Side-chain swaps in a minibinder against a RimJ/RimL family N-acetyltransferase

The starting design is a 66-residue minibinder that lies edge to edge with a strand of its target, a RimJ/RimL family protein N-acetyltransferase from Micrococcaceae.

Target sequence: MLAVIERKTETMVGEVVLNDWHEENRSCGFRTLIGPEGRGKGLGTEATRMIIRYGLQSLGLHRISLEVYDFNPRARHVYEKVGFTHEGTGRDALWFEDRWVDVHYMSILDTDIFGGASSR

Starting binder: MKLVKEIILTPEEFKKMLGGKRLPKFSEDPRVIIGLKLPPYRIDDKTYYNVLVFDDGEYKVRIYEV

The binder's second strand and the loop before it form backbone hydrogen bonds with target Met1, Ala3, Ile5 and Arg7. Binder Phe26, Val32 and Ile34 rest against the target helix carrying Ala47, Met50, Ile51 and Tyr54, while binder Arg62 and Tyr64 reach target Glu10 to Met12. All structures and binding outcomes here are computer predictions, not measurements. Each round makes several swaps in the parent sequence, meaning the best binder so far, and is judged against it.

In the K25R/Y64R variant, the binder's predicted hold on the target is far weaker. Position 25 makes no lasting contact either way, so Y64R is the likelier cause. The tyrosine ring covers target Ile5, Thr11 and Met12, and arginine trades that for a hydrogen bond to the backbone of target Glu10. Nearby hydrophobic contacts go too.

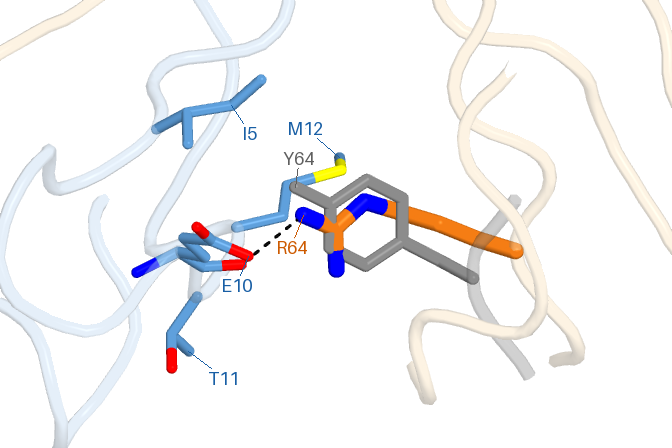
Y64R beside target Ile5, Glu10, Thr11 and Met12, with the old side chain gray, the new one orange and target residues blue. The close-ups each come from a single predicted structure, whose polar contacts are dashed; the text counts only contacts that most of the models share.

With F26R/R31E/R62K, the binder is expected to fall far short of the parent sequence, and no reliable bound structure emerges. The old contacts suggest why: F26R puts a charge against target Met50, Ile51 and Tyr54, while R31E replaces a salt bridge to target Glu46 with a like charge.

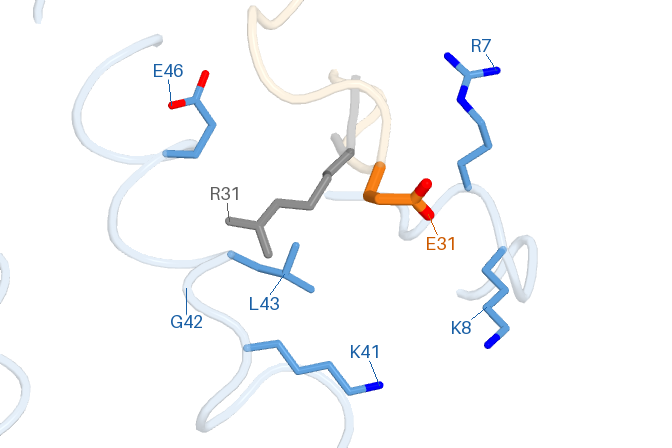
R31E near target Arg7, Lys41, Leu43 and Glu46.

Under I34T/V53L, predicted binding is strongly disfavored, again without a dependable pose. Binder Ile34 sits among target Leu2, Val4, Ala47 and Met50, where a smaller, polar threonine probably fits poorly. Binder Val53 only grazes target Ile5.

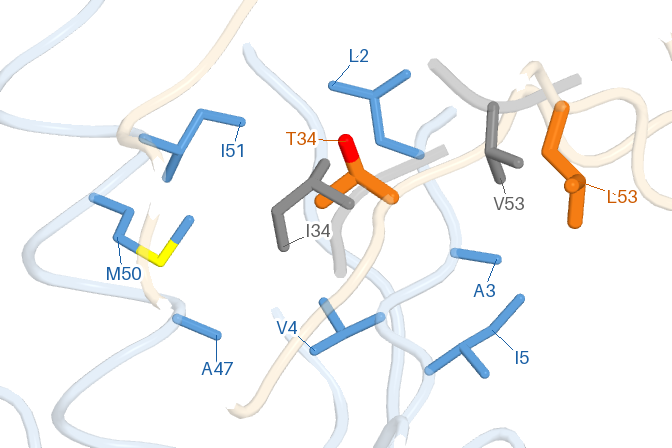
I34T and V53L with target Leu2, Val4, Ile5, Ala47 and Met50.

P24F/P30I/V53L has a roughly neutral influence on predicted binding. Phe24 extends proline's contact with target Tyr54 to Leu2 and Leu59, without net benefit, and binder positions 30 and 53 stay marginal. Since V53L is tolerated here, I34T looks responsible for the previous round's loss.

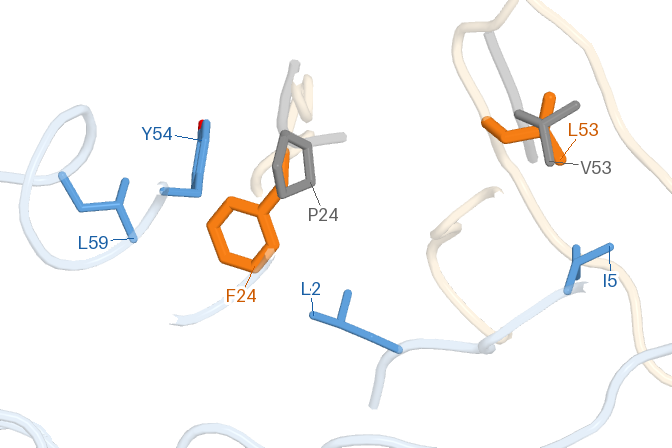
P24F and V53L with target Leu2, Ile5, Tyr54 and Leu59.

In the M1Y/K37H/D55W variant, the modelled hold is much weaker. Tyr1 still touches target Met12, but His37 gives up the salt bridge to target Glu15, and Trp55 gives up the one to target Arg7, lying against Ile5, Arg7 and Glu10 instead. Binder Ile33 and Ile34 also lose contacts, so the added bulk may disturb the fit.

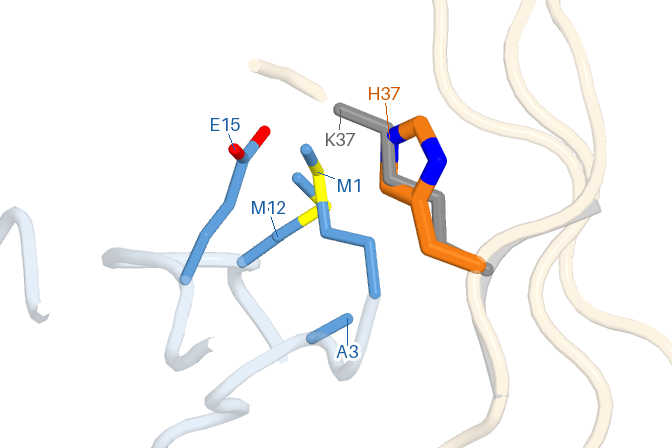
K37H with target Met1, Ala3, Met12 and Glu15.

With L3K/I33L/I34M, the binder is predicted to outbind the parent sequence, and this variant takes its place. Lys3 keeps leucine's contact with target Glu10 and adds a salt bridge, while binder Arg62 loses its own. Leu33 preserves the strand pairing, and Met34 touches target Ala47 and Met50 but leaves Leu2 and Val4. The new charge pair is a plausible contributor, though no swap is isolated.

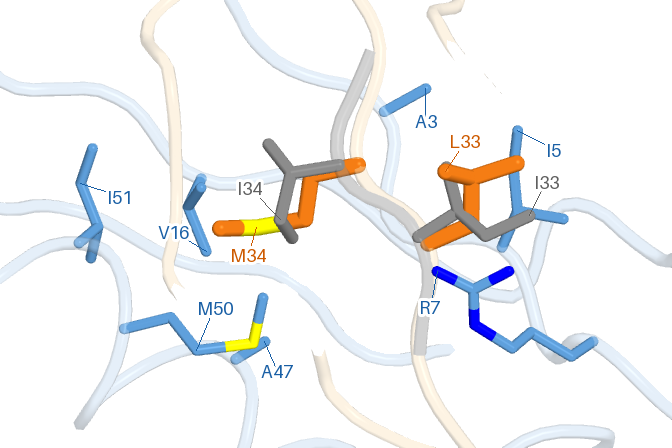
I34M and I33L with target Ile5, Arg7, Ala47 and Met50.

Under K3L/P11S/V32I, the computed interaction is disfavored. Restoring Leu3 removes its salt bridge to target Glu10, and position 11 lies away from the interface. Ile32 adds contact with target Ala47 but loses valine's backbone hydrogen bond to target Arg7. Either the missing charge or the extra bulk could be responsible.

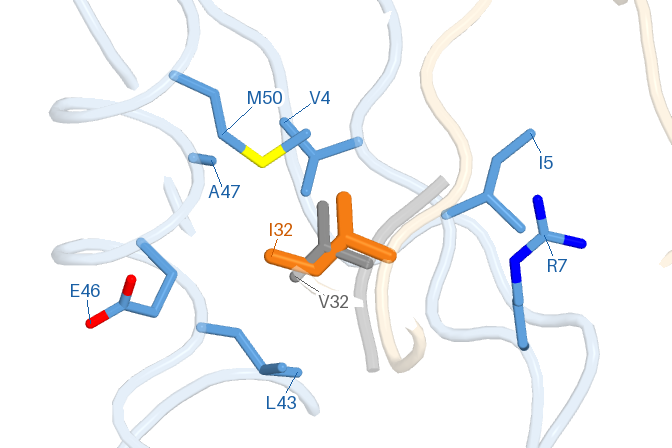
V32I among target Arg7, Leu43, Glu46, Ala47 and Met50.

V32D/L33Y/G35T strongly disfavors predicted binding, leaving no trustworthy complex. All three swaps fall on the pairing strand. Asp32 would put a negative charge beside target Glu46 and the hydrophobic Leu43 and Met50, while larger side chains at 33 and 35 may crowd the target's strand.

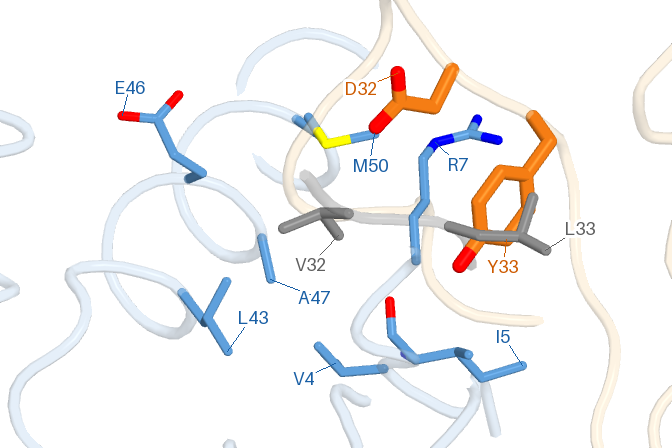
V32D and L33Y laid onto the earlier design's pose, near target Ile5, Arg7, Leu43, Glu46 and Met50.

In the P30T/D55T variant, the predicted hold is stronger, and it becomes the parent sequence. Where proline only brushes target Arg7, Thr30 makes a backbone hydrogen bond to it and touches target Met50. Thr55 replaces a salt bridge to the same arginine with a hydrogen bond, and binder Ser27 now bonds to it too. Removing proline may let the loop settle around that residue.

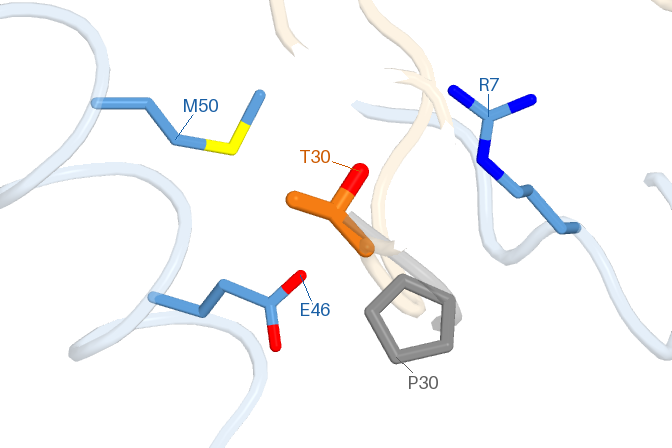
P30T with target Arg7, Glu46 and Met50.

With P24H/R31N/R62F, the binder is expected to track the parent sequence closely. His24 keeps target Tyr54 but loses Leu2. Asn31 preserves the backbone pairing and exchanges the salt bridge to target Glu46 for a hydrogen bond, while Phe62 trades a salt bridge to target Glu10 for contact with Ile5. Neither charge pair seems essential, but the swaps are not kept.

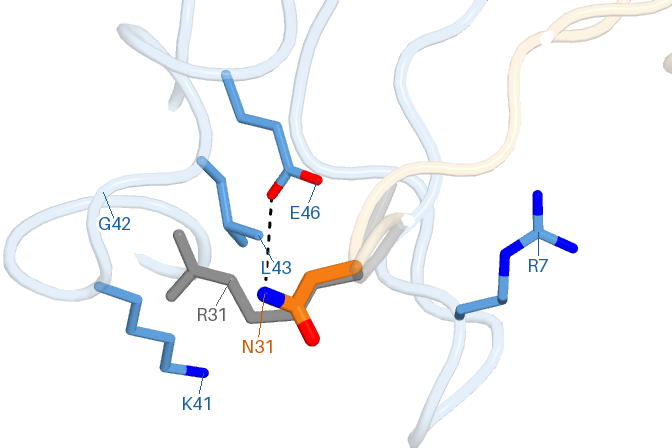
R31N near target Arg7, Lys41, Leu43 and Glu46.

Under M1K/T30S/V53Y, modelled binding is heavily disfavored. Binder Met1 lies against target Met12 and makes backbone hydrogen bonds with it and target Glu37, whereas Lys1 hardly reaches Met12. Ser30 keeps threonine's contacts and adds a bond to target Glu46, and Tyr53 finds no stable partner. The detached N-terminus is the most visible loss, though it may not be the only cause.

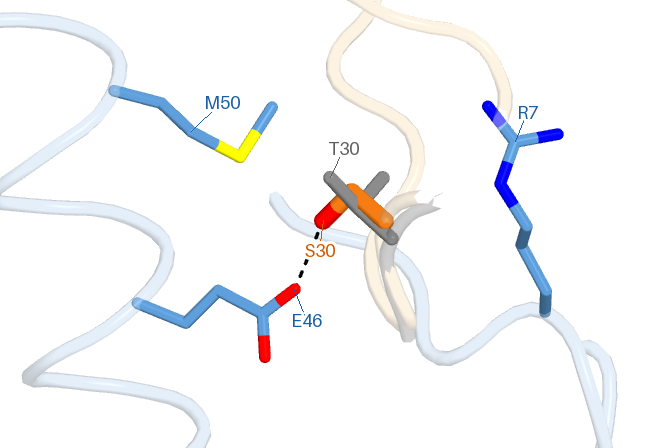
T30S with target Arg7, Glu46 and Met50.

L23V/F26M/R31E strongly disfavors binding in the prediction. Val23 loses only a faint touch on target Leu2. Met26, however, retains just target Met50 from the patch that phenylalanine covers, and Glu31 sets a like charge beside target Glu46. Both far weaker R31E variants also lack Phe26, so the two effects cannot be separated.

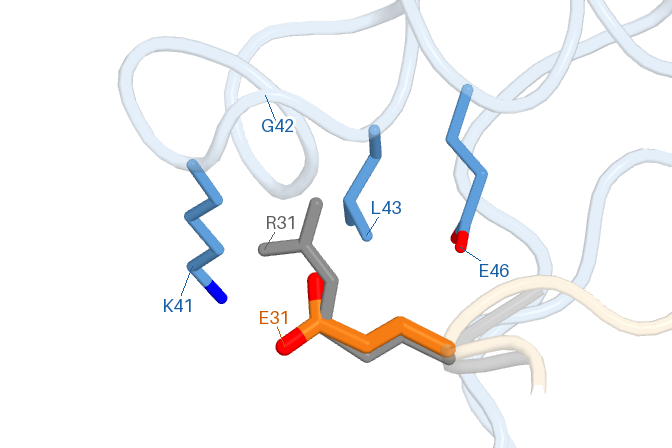
R31E beside target Lys41, Gly42, Leu43 and Glu46.

In the T30G/L33I/T55E variant, the computed hold is weaker. Gly30 keeps the backbone bond to target Arg7 but has no side chain for target Met50, and Ile33 loses contact with target Ile5. Glu55 forms a salt bridge with target Arg7, which apparently does not make up for the lost packing.

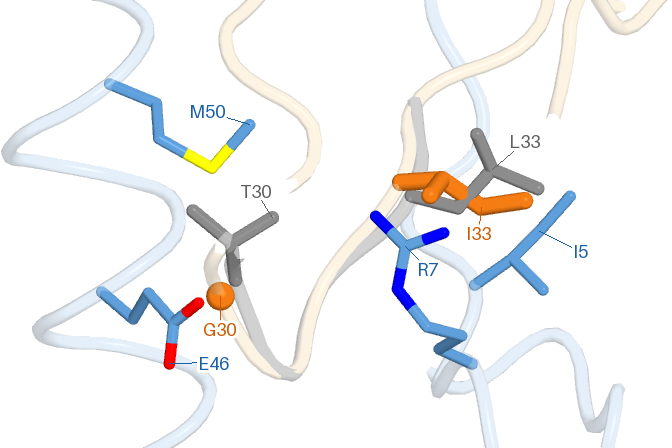
L33I and T30G with target Ile5, Arg7, Glu46 and Met50.

With R31N/M34I/R62F, the binder is predicted to outbind the parent sequence and replaces it. As before, Asn31 hydrogen-bonds to target Glu46 and Phe62 lies against target Ile5 and Glu10. Ile34 gives up target Val16, Ala47 and Met50, keeps Leu2, and gains Val4 and Ile51. R31N/R62F was neutral alongside P24H, so restoring isoleucine, keeping Pro24, or both may make the difference.

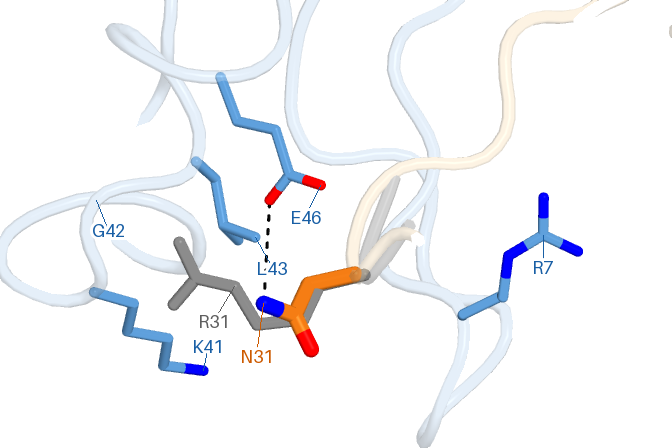
R31N with target Arg7, Lys41, Leu43 and Glu46.

Under P24I/F26L/G35A, the predicted interaction is strongly disfavored. Ile24 keeps proline's contacts and Ala35 still pairs with target Ala3, while Leu26 loses target Ile51. That is a small change for so large a drop, so the contacts explain it only partly. Leucine may cover the helix less well than a ring, or the added methyl at 35 may strain the pairing.

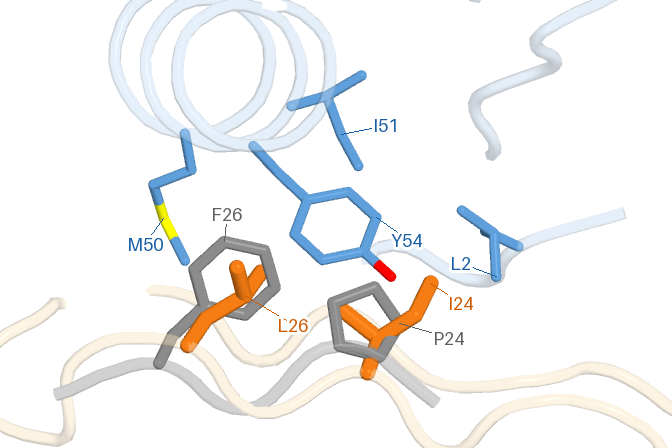
F26L and P24I against target Leu2, Met50, Ile51 and Tyr54.

R22I/E28D/K37E leaves predicted binding about unchanged and is not carried forward. Position 22 stays peripheral, and Asp28 gains a salt bridge to target Arg7. Glu37 keeps the backbone pairing with target Met1 but loses Met12 and faces target Glu15 with a like charge. Gain and loss may cancel, or both may matter little. Either way, the lost salt bridge alone seems unlikely to explain the earlier drop with K37H.

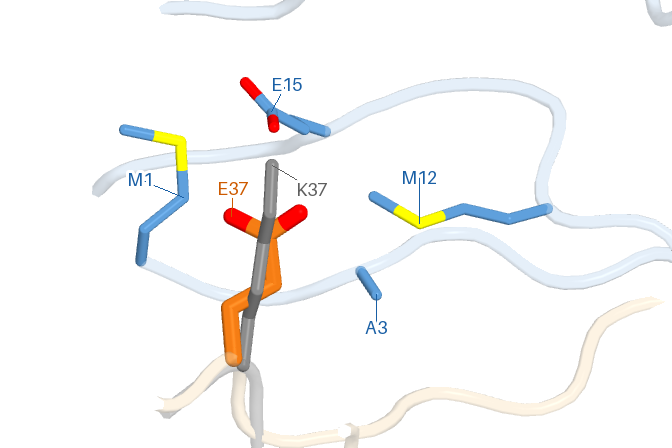
K37E near target Met1, Ala3, Met12 and Glu15.

In the V32L/I34K/F62L variant, the expected hold is far weaker, with no credible pose. Lys34 would bury a charge among target Leu2, Val4 and Ile51, which is the likeliest problem. Leu32 may also fit the helix poorly, and Leu62 removes the ring that covers target Ile5.

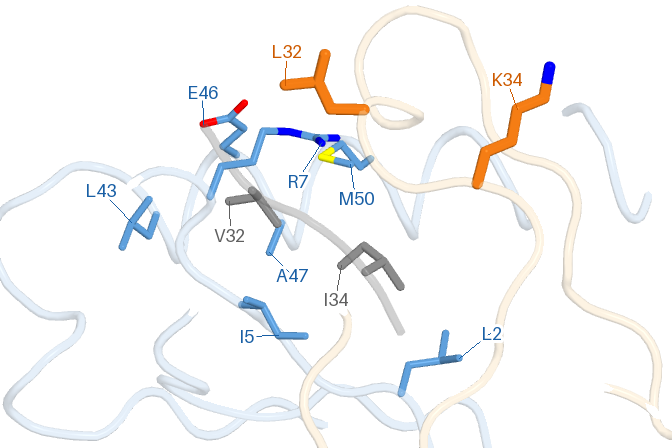
V32L and I34K laid onto the earlier design's pose, near target Leu2, Leu43, Ala47 and Met50.

With V32K/F62N, the binder is predicted to fall far below the parent sequence, and its placement is again uncertain. Binder Val32 nestles among target Leu43, Glu46, Ala47 and Met50, a site probably too tight and hydrophobic for lysine despite the nearby acid. Asn62 also offers target Ile5 little hydrophobic surface.

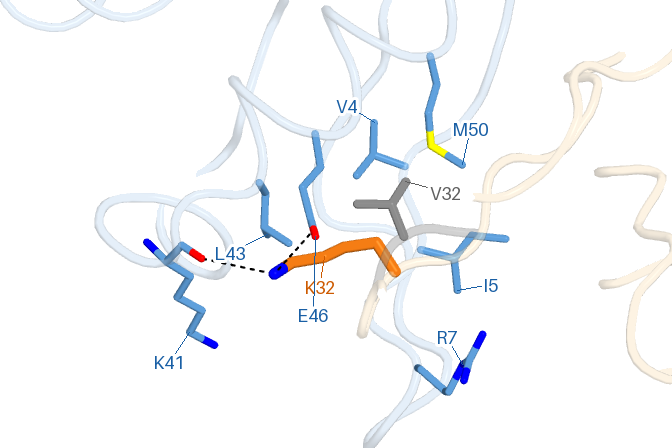
V32K near target Arg7, Leu43, Glu46 and Met50.

M1S/T30G/F62R disfavors predicted binding. Ser1 retains methionine's contacts, but Gly30 loses target Met50 and threonine's side-chain hydrogen bond to target Arg7. Arg62 regains the salt bridge to target Glu10 and gives up Ile5. Both T30G variants come out weaker, which suggests the threonine side chain is useful.

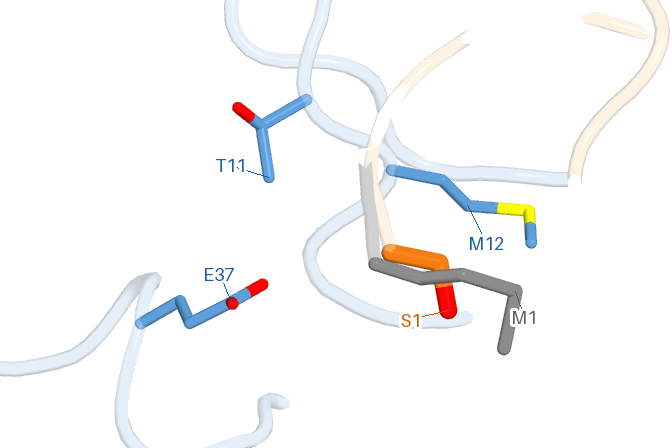
M1S with target Thr11, Met12 and Glu37.

The best design overall is the one made by R31N/M34I/R62F. It differs from the start by L3K/P30T/R31N/I33L/D55T/R62F, has a confidently modelled interface, and is predicted to bind far better.

Final binder: MKKVKEIILTPEEFKKMLGGKRLPKFSEDTNVLIGLKLPPYRIDDKTYYNVLVFTDGEYKVFIYEV

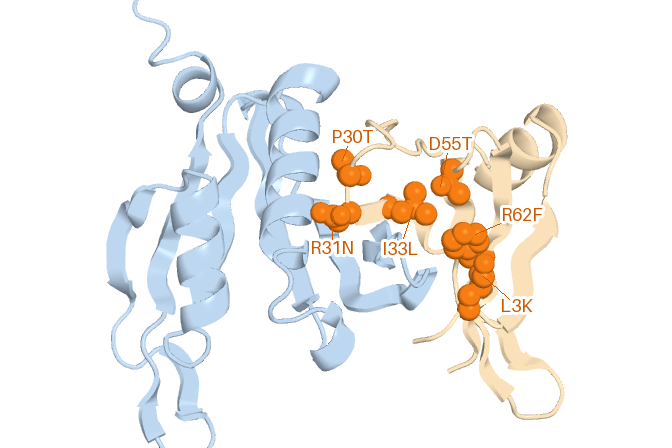
The whole final complex, with the target pale blue, the binder pale orange and the side chains that differ from the start as orange spheres.

For this target, the predictions favor an intact backbone pairing from binder position 31 to 37, with Leu33 against target Ile5 and Gly35 opposite target Ala3. The hydrophobic core is best served by an aromatic Phe26 over target Met50, Ile51 and Tyr54, a compact Val32 against the same helix, and isoleucine or methionine at 34. On the other side, they favor rings at binder positions 62 and 64, over target Ile5 and Met12 respectively, with the binder's N-terminus held against that methionine.

Around this core, the favored polar partners are binder Thr30 and Thr55 for target Arg7, Asn31 or arginine for target Glu46, and Lys3 for target Glu10. Binder position 24 appears tolerant, and extra salt bridges do not reliably help. The predictions argue against charged or polar side chains at 26, 32 and 34, an acid at 31, glycine at 30, arginine at 64 and added bulk at 32 or 35. Because the swaps come in groups, these are patterns across variants rather than proven effects of single residues.